The site considered here, on a bacterial DUF2442 domain-containing protein, posed a problem of mixed chemistry. Its strands and loops set aromatic and aliphatic side chains beside charged groups and exposed backbone, so a binder had to cover nonpolar surface while compensating polar atoms for the water they lost. Variants of a 118-residue nanobody were compared at this site. All structures and binding effects described are model predictions, not experimental findings.

Target sequence: MNISDVRPGESAINVFFSEDTLSVDLNDGRTITVPLAWFPRLLHATPGQRENWKICGGGFGIHWPDIDEDLSTAGLLRGAPAPKALSNVA

Starting nanobody: EVQLVESGGGLVQAGGSLRLSCAASGFTVGSNHMGWYRQAPGKQRVVVASINKNGNTIYPDSVKGRFTISRDNAKNTVYLQMNSLKPEDTAVYYCAKLRSSPDSKTHWGQGTQVTVSS

Backbone model:
Amino acid sequence: MNISDVRPGESAINVFFSEDTLSVDLNDGRTITVPLAWFPRLLHATPGQRENWKICGGGFGIHWPDIDEDLSTAGLLRGAPAPKALSNVA
Amino acid sequence: EVQLVESGGGLVQAGGSLRLSCAASGFTVGSNHMGWYRQAPGKQRVVVASINKNGNTIYPDSVKGRFTISRDNAKNTVYLQMNSLKPEDTAVYYCAKLRSSPDSKTHWGQGTQVTVSS
């Protein structure tokens, strides 16, 4: 993820799930919904693990400490699934 | 029926503090994502704090370090502690029950006015 590509309106304010989707509310009023299957650690997590998220990266990252998963708002907006080998330098 | 009733707003001098309360009914505060928003005249309603089910909190940079969201699950109430208030914090403040699923909607209170004089 390239931090220079993040826009001010793209910071995360809420995260929620369905049986098969991940949704993120942004501070500019948009909601991003993507398939949960894109993120196997989240797909196979318990509901409690999924709900234990923190906003990081100045609002542009979401971290799940229980499963060591990190997503970026920029990545979600571009439709990028979580690659297995991704080492996020952002 | 979901209801949210804000209280604690008022007039305060710059540098002062206020504590807003949001009494909730029809749902359990501790089982939901909750938030505080504000709307200044002529502007859009924007988030100033949220708290998820597990107690993790989010603040935009404009209020970080000055505002604290908290909840009291026994009273089914959410609070916003506002310190070091500035004139730009003047707005109507709304409590919100945030969506927990794609099938739910955000529920809003009626709002409470906060006015910060210089």

Residues are numbered sequentially along each chain, not by an antibody scheme. Each trial made replacements in the reference, the best binder up to that point, which was initially the starting nanobody.

The first trial changed S to F at position 101 in CDR3, where serine grazed target F16 and F17. The variant's predicted affinity was maintained, and the reference stood. Phenylalanine made the same marginal contacts, suggesting that the larger side chain found little surface to cover.

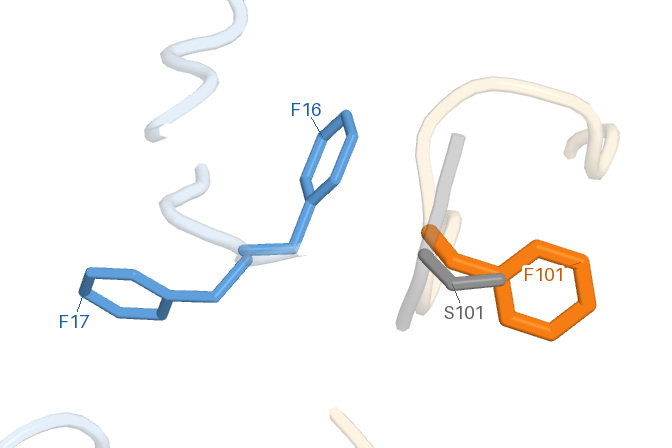
S to F at position 101, with the old side chain gray, the new one orange, and target F16 and F17 blue. Throughout, dashed lines are the polar contacts of just the one model drawn; the discussion ignores those that don't recur across predictions.

Next came K to H at position 53 in CDR2, where lysine rested against target E51. Modelled affinity was neither appreciably raised nor lowered, and lysine was retained. Histidine also lay against E51, and a hydrogen bond from binder N56 to the target W53 backbone disappeared at no evident cost.

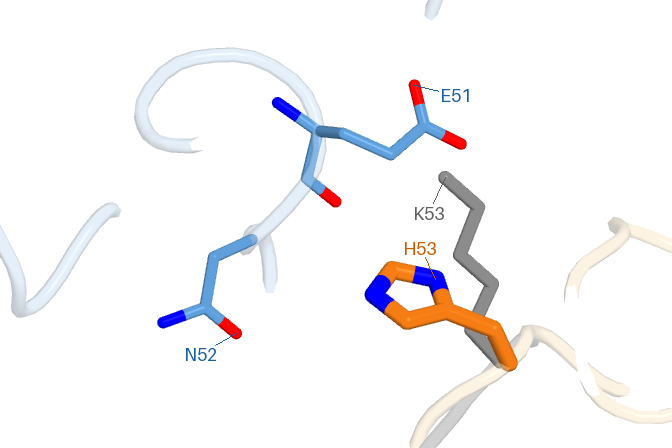
K to H at position 53 near target E51 and N52, with the old binder superposed on the new pose.

The third trial combined N to F at position 54, N to K at position 56 and R to P at position 99. The CDR2 asparagines had hydrogen-bonded to the backbone of target E51 and W53, respectively. In CDR3, R99 had formed a salt bridge with target D25, hydrogen-bonded to T31, lain against F16 and bonded through its backbone to N14. In simulations, the variant was predicted to bind far less favorably than the reference, and it was discarded. It could not be placed reliably on the target. Proline lacks both arginine's charge and a backbone NH, a plausible cause, although the replacements were not separated.

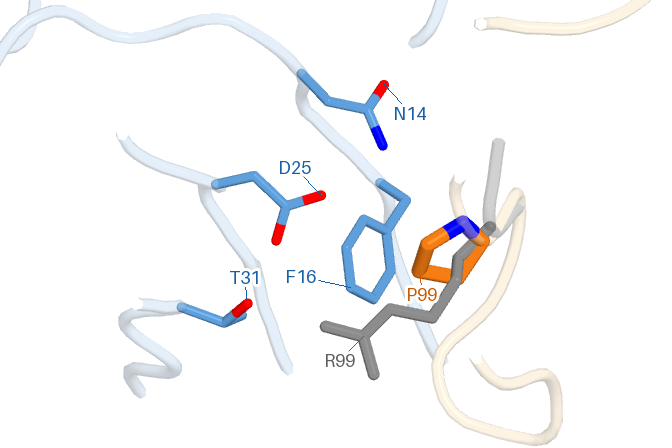
R to P at position 99, with target N14, F16, D25 and T31.

R to I at position 99 altered only the arginine that engaged target N14, F16, D25 and T31. This appeared to compromise computed binding, so arginine stayed. No dependable pose emerged, but a branched hydrocarbon could not be expected to reproduce the polar bonds to D25 and T31.

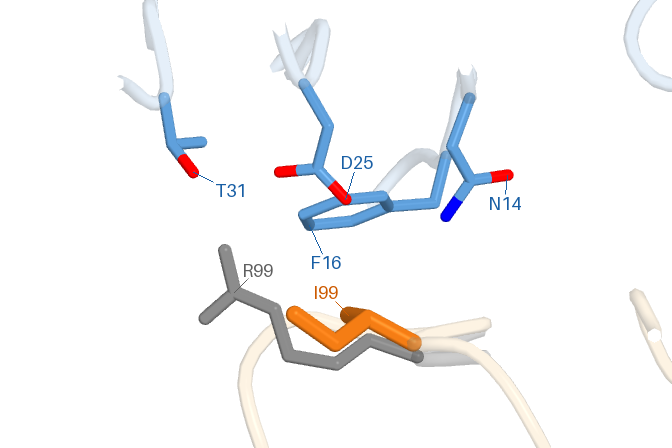
R to I at position 99, superposed on the earlier pose beside target N14, F16, D25 and T31.

The fifth trial joined N to Y at position 52, N to E at position 56 and D to L at position 103. Both CDR2 asparagines had hydrogen-bonded to the target W53 backbone, while D103 in CDR3 had no persistent partner. The binder showed a predicted gain in affinity and became the reference, carrying all three replacements. Y52 hydrogen-bonded to the backbone of target I13 and packed against I13, W53 and I55, while E56 formed a salt bridge with target K54. L103 remained unengaged, and binder I58 lost contact with W53. The CDR2 pair probably supplied the gain, though their shares were unresolved.

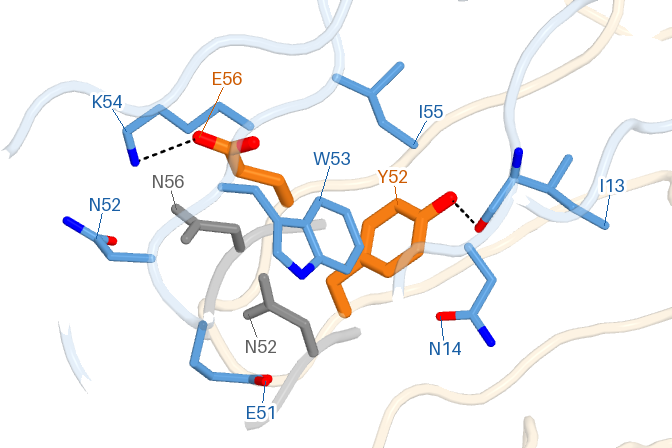
N to Y at position 52 and N to E at position 56, with target residues including I13, W53, K54 and I55.

E to D at position 56 then shortened the side chain paired with target K54. Predicted affinity increased, and this variant became the reference. Aspartate kept the same salt bridge, so the contacts did not explain the gain; a shorter chain may have lost less freedom on pairing.

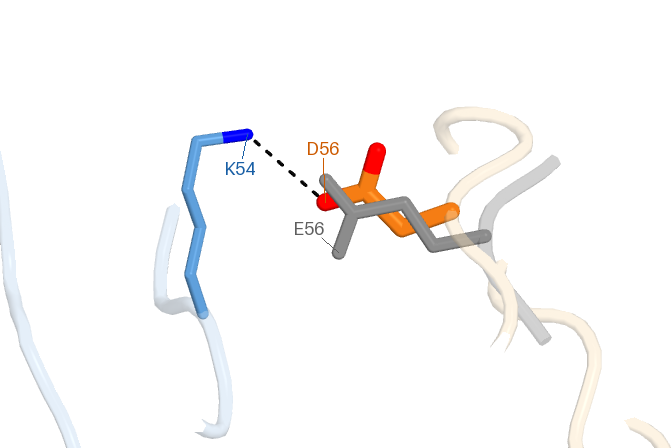
E to D at position 56 beside target K54.

The seventh trial comprised H to N at position 33 in CDR1, D to N at position 56 and S to N at position 100 in CDR3. H33 had leaned on target W53, D56 had paired with K54, and S100 had brushed F16. Modelled affinity was essentially unchanged, and the reference was kept. N33 hydrogen-bonded to target N14, N56 touched K54 without a salt bridge, and N100 stayed peripheral. Binder N54 also gained a hydrogen bond to the target W53 backbone, so new polar bonds may have offset the lost charge pair.

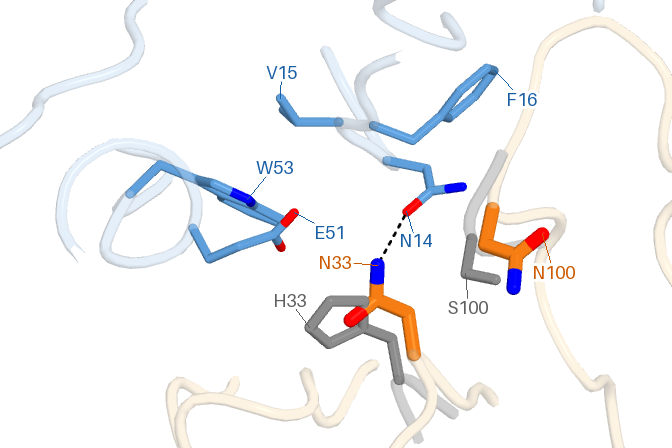
H to N at position 33 and S to N at position 100, with target residues including N14, F16 and W53.

L to N at position 98 replaced a CDR3 leucine that lay against target N14. In simulations, this variant's computed binding was far less favorable than that of the reference, and it was set aside. Asparagine still met N14, leaving the loss unexplained by contacts alone. Burying an amide without a hydrogen-bond partner may have been costly.

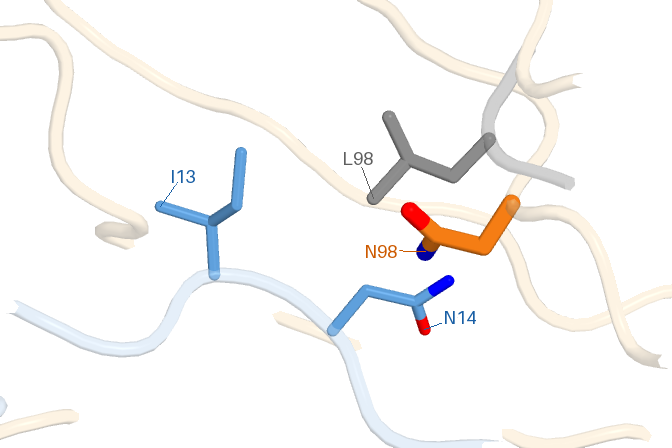
L to N at position 98 beside target I13 and N14.

H to N at position 33 was then combined with R to N at position 99 and S to V at position 101. H33 had contacted target W53, R99 had held its network around D25, and S101 had skimmed F16. The combination appeared to compromise predicted binding severely and was dropped. Its pose was uncertain. The arginine replacement was the likeliest cause, given the earlier isoleucine result.

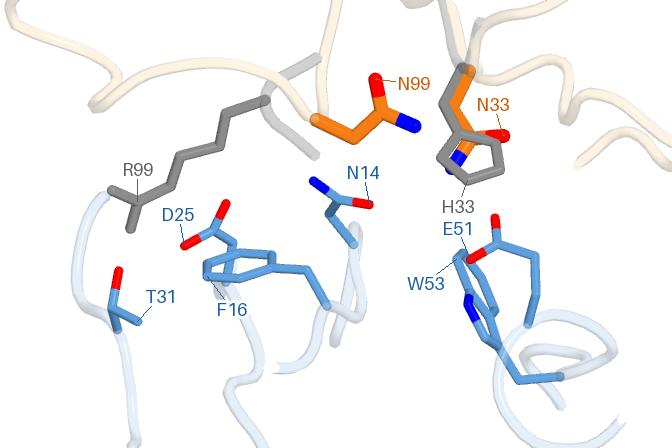
R to N at position 99 and H to N at position 33, superposed on the earlier pose near target N14, F16, D25, T31, E51 and W53.

The tenth trial introduced Y to W at position 52, S to M at position 100 and S to G at position 101. Tyrosine had bonded to the target I13 backbone and rested on W53, while both serines only grazed F16. The binder showed a large loss in computed affinity and was not carried forward. No reliable complex was obtained. Tryptophan's bulk and lack of a hydroxyl might have been responsible, as might a more flexible CDR3.

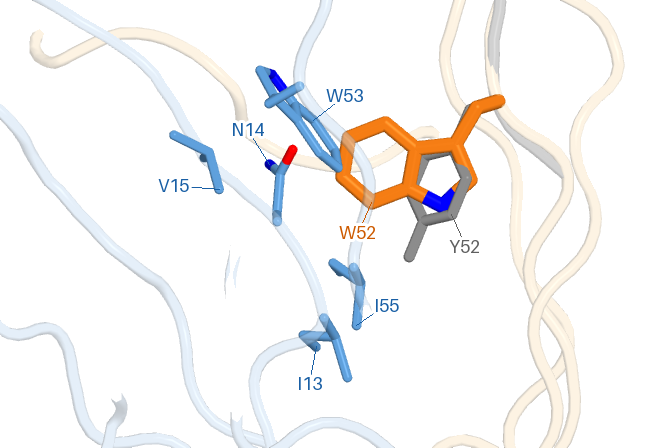
Y to W at position 52, superposed on the earlier pose among target I13, N14, V15, W53 and I55.

Y to V at position 52 changed that tyrosine alone, the partner of target I13 and W53. Predicted affinity decreased sharply, and tyrosine was kept. Valine scarcely reached target E51, and the binder shifted, losing the salt bridge from D56 to target K54 while framework Y37 bonded to the I13 backbone. A small hydrophobic group apparently could not hold CDR2 in place.

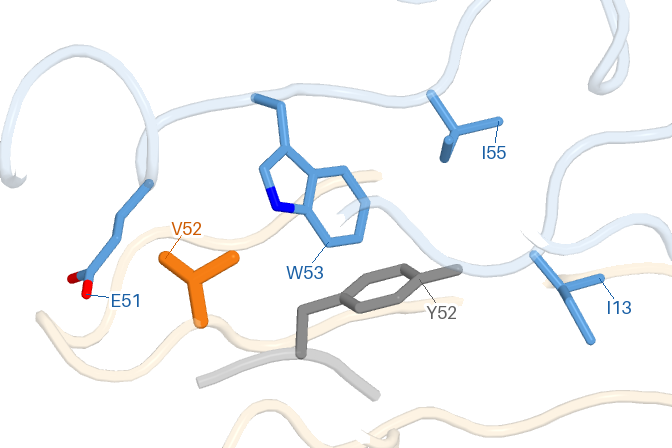
Y to V at position 52, with target I13, E51, W53 and I55.

Y to N at position 52 exchanged the same ring, with its contacts to target I13 and W53, for the starting amide. Relative to the reference, which stood, modelled affinity was lowered. Asparagine made only glancing contact with target E51 in a shifted pose, and binder K53 and D56 lost their salt bridges to E51 and K54. Hydrogen-bonding capacity without tyrosine's reach seemed insufficient.

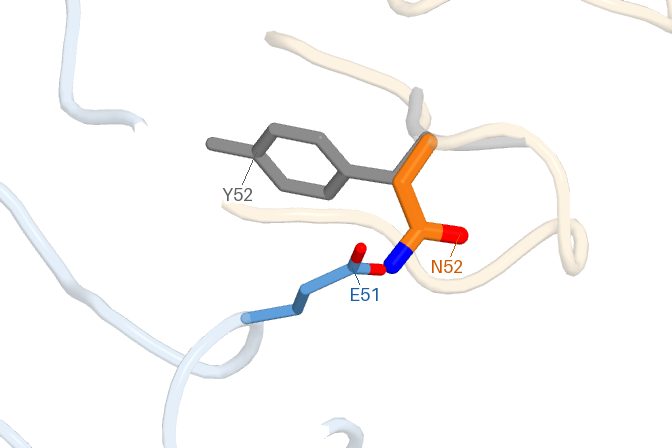
Y to N at position 52 near target E51, with the old binder superposed on the new pose.

Y to D at position 52 put a carboxylate where tyrosine had met target I13 and W53. Simulations predicted that the variant would bind far less favorably, and it was rejected. Aspartate found no lasting partner and the binder moved, again losing those salt bridges despite new framework contacts. A charge was probably ill suited to this largely nonpolar patch.

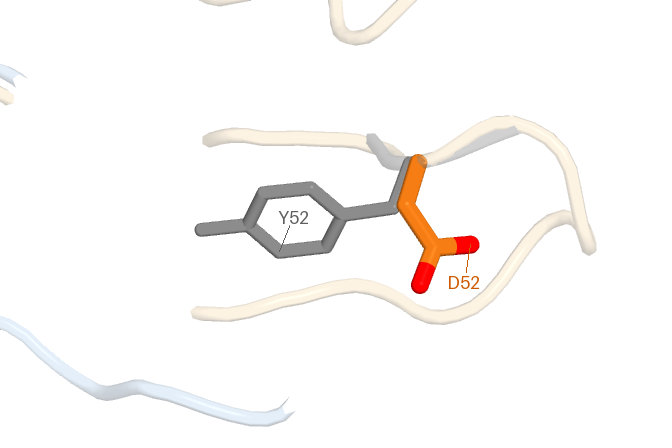
Y to D at position 52, with the old binder superposed on the new pose.

R to N at position 99 was next made alone, replacing the partner of target N14, F16, D25 and T31. It appeared to weaken computed binding greatly, and arginine remained. The variant had no trustworthy pose, but a short neutral amide presumably lacked the reach and charge to pair with D25. This replacement could by itself have accounted for the ninth trial's result.

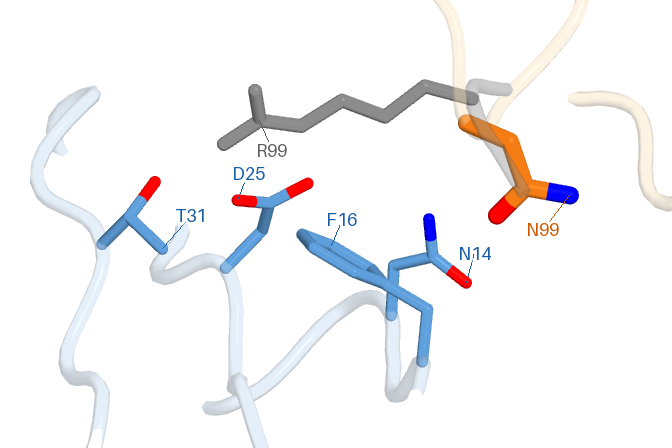
R to N at position 99, superposed on the earlier pose beside target N14, F16, D25 and T31.

The fifteenth trial combined S to D at position 50 in CDR2, K to V at position 53 and S to D at position 101. In the reference, S50 had no stable contact, K53 formed a salt bridge with target E51, and S101 brushed F16. The binder showed a large predicted loss in affinity, and none of the replacements was kept. Its placement was unresolved. Removing a positive charge and adding acids against a site bearing D25 and E51 may have been unfavorable, but no single cause was isolated.

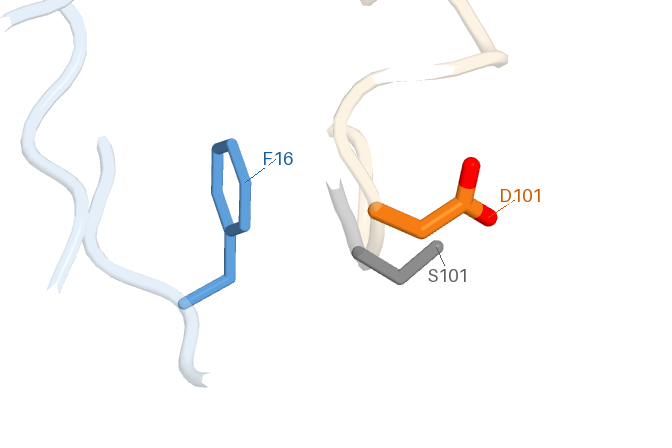
S to D at position 101 beside target F16.

L to V at position 98 shortened the side chain resting on target N14. Predicted affinity decreased steeply, so the reference was unchanged. Without a reliable pose the reason remained tentative, but valine is also nonpolar, which pointed to inadequate reach or awkward branching near the backbone.

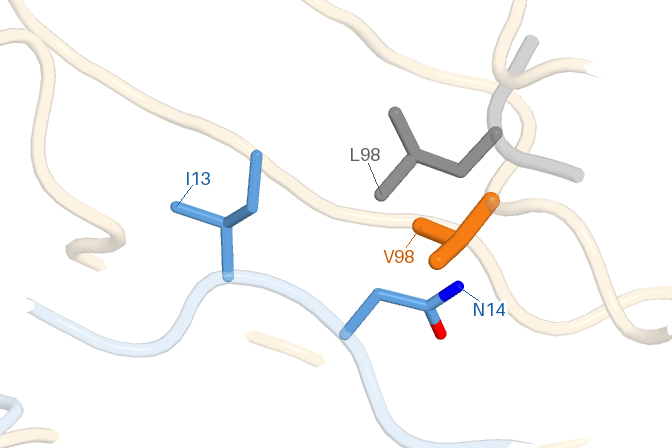
L to V at position 98 beside target I13 and N14.

I to F at position 58 enlarged a CDR2 residue that lay against target I55. Modelled affinity was neither clearly raised nor lowered, and isoleucine stayed. The ring kept the I55 contact and extended to target G58 and G59, which apparently added little.

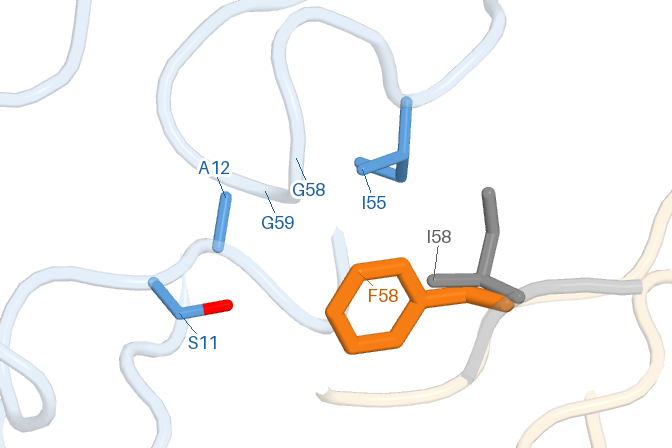
I to F at position 58, with target S11, A12, I55, G58 and G59.

L to Y at position 98 placed a phenol where leucine had contacted target N14. In simulations, the variant was predicted to bind more favorably than the reference, and it became the new reference. Tyrosine packed against both I13 and N14 of the target, and binder P102 gained contact with target F17. The longer, flat side chain probably covered this strand more fully.

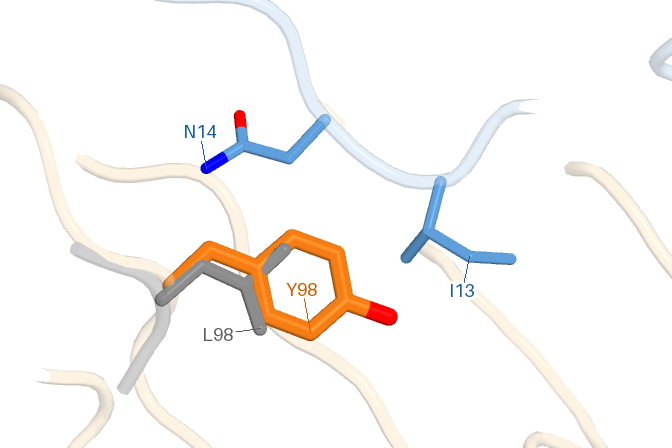
L to Y at position 98 beside target I13 and N14.

Y to F at position 98 removed the hydroxyl from the ring spanning target I13 and N14. This appeared to compromise predicted binding, and tyrosine was retained. Phenylalanine touched N14 but no longer I13. The hydroxyl may have extended or oriented the side chain, although no hydrogen bond from it to the target was seen.

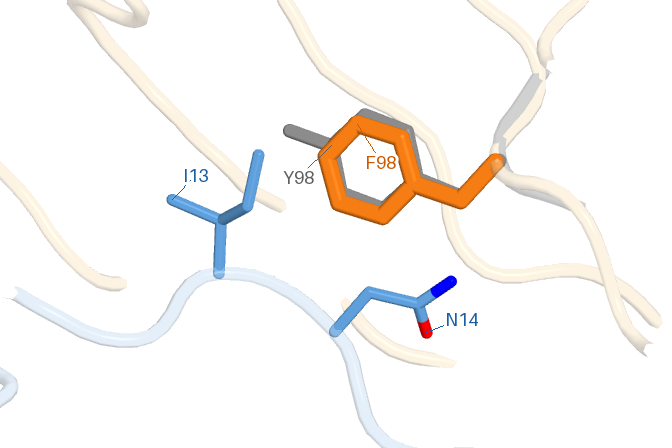
Y to F at position 98 beside target I13 and N14.

The best design overall was that of the eighteenth trial, which differed from the start by carrying Y52, D56, Y98 and L103. Its predicted binding was far more favorable than the starting nanobody's, and its interface was modelled with moderate confidence.

Final nanobody: EVQLVESGGGLVQAGGSLRLSCAASGFTVGSNHMGWYRQAPGKQRVVVASIYKNGDTIYPDSVKGRFTISRDNAKNTVYLQMNSLKPEDTAVYYCAKYRSSPLSKTHWGQGTQVTVSS

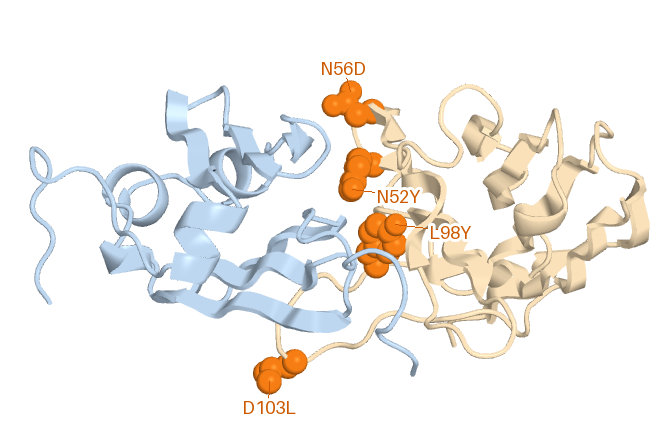
The final complex, with the target pale blue, the binder pale orange and side chains that differ from the start as orange spheres.

Taken together, the predictions favored an interface carried by binder positions 52, 98 and 99. Position 99 was best served by arginine, whose length and charge suited target F16, D25 and T31. Position 52 favored tyrosine, which bonded to the target I13 backbone while covering W53 and I55, and position 98 favored another tyrosine over I13 and N14. In support, aspartate was preferred to glutamate at position 56 opposite target K54, although asparagine was tolerated alongside other replacements. Binder H33, V47, I58 and P102 supplied the surrounding packing, and extra aromatic bulk at positions 58 or 101 brought no benefit. The predictions argued against giving up R99, against small or acidic residues at position 52, and against short polar or β-branched residues, or loss of the tyrosine hydroxyl, at position 98.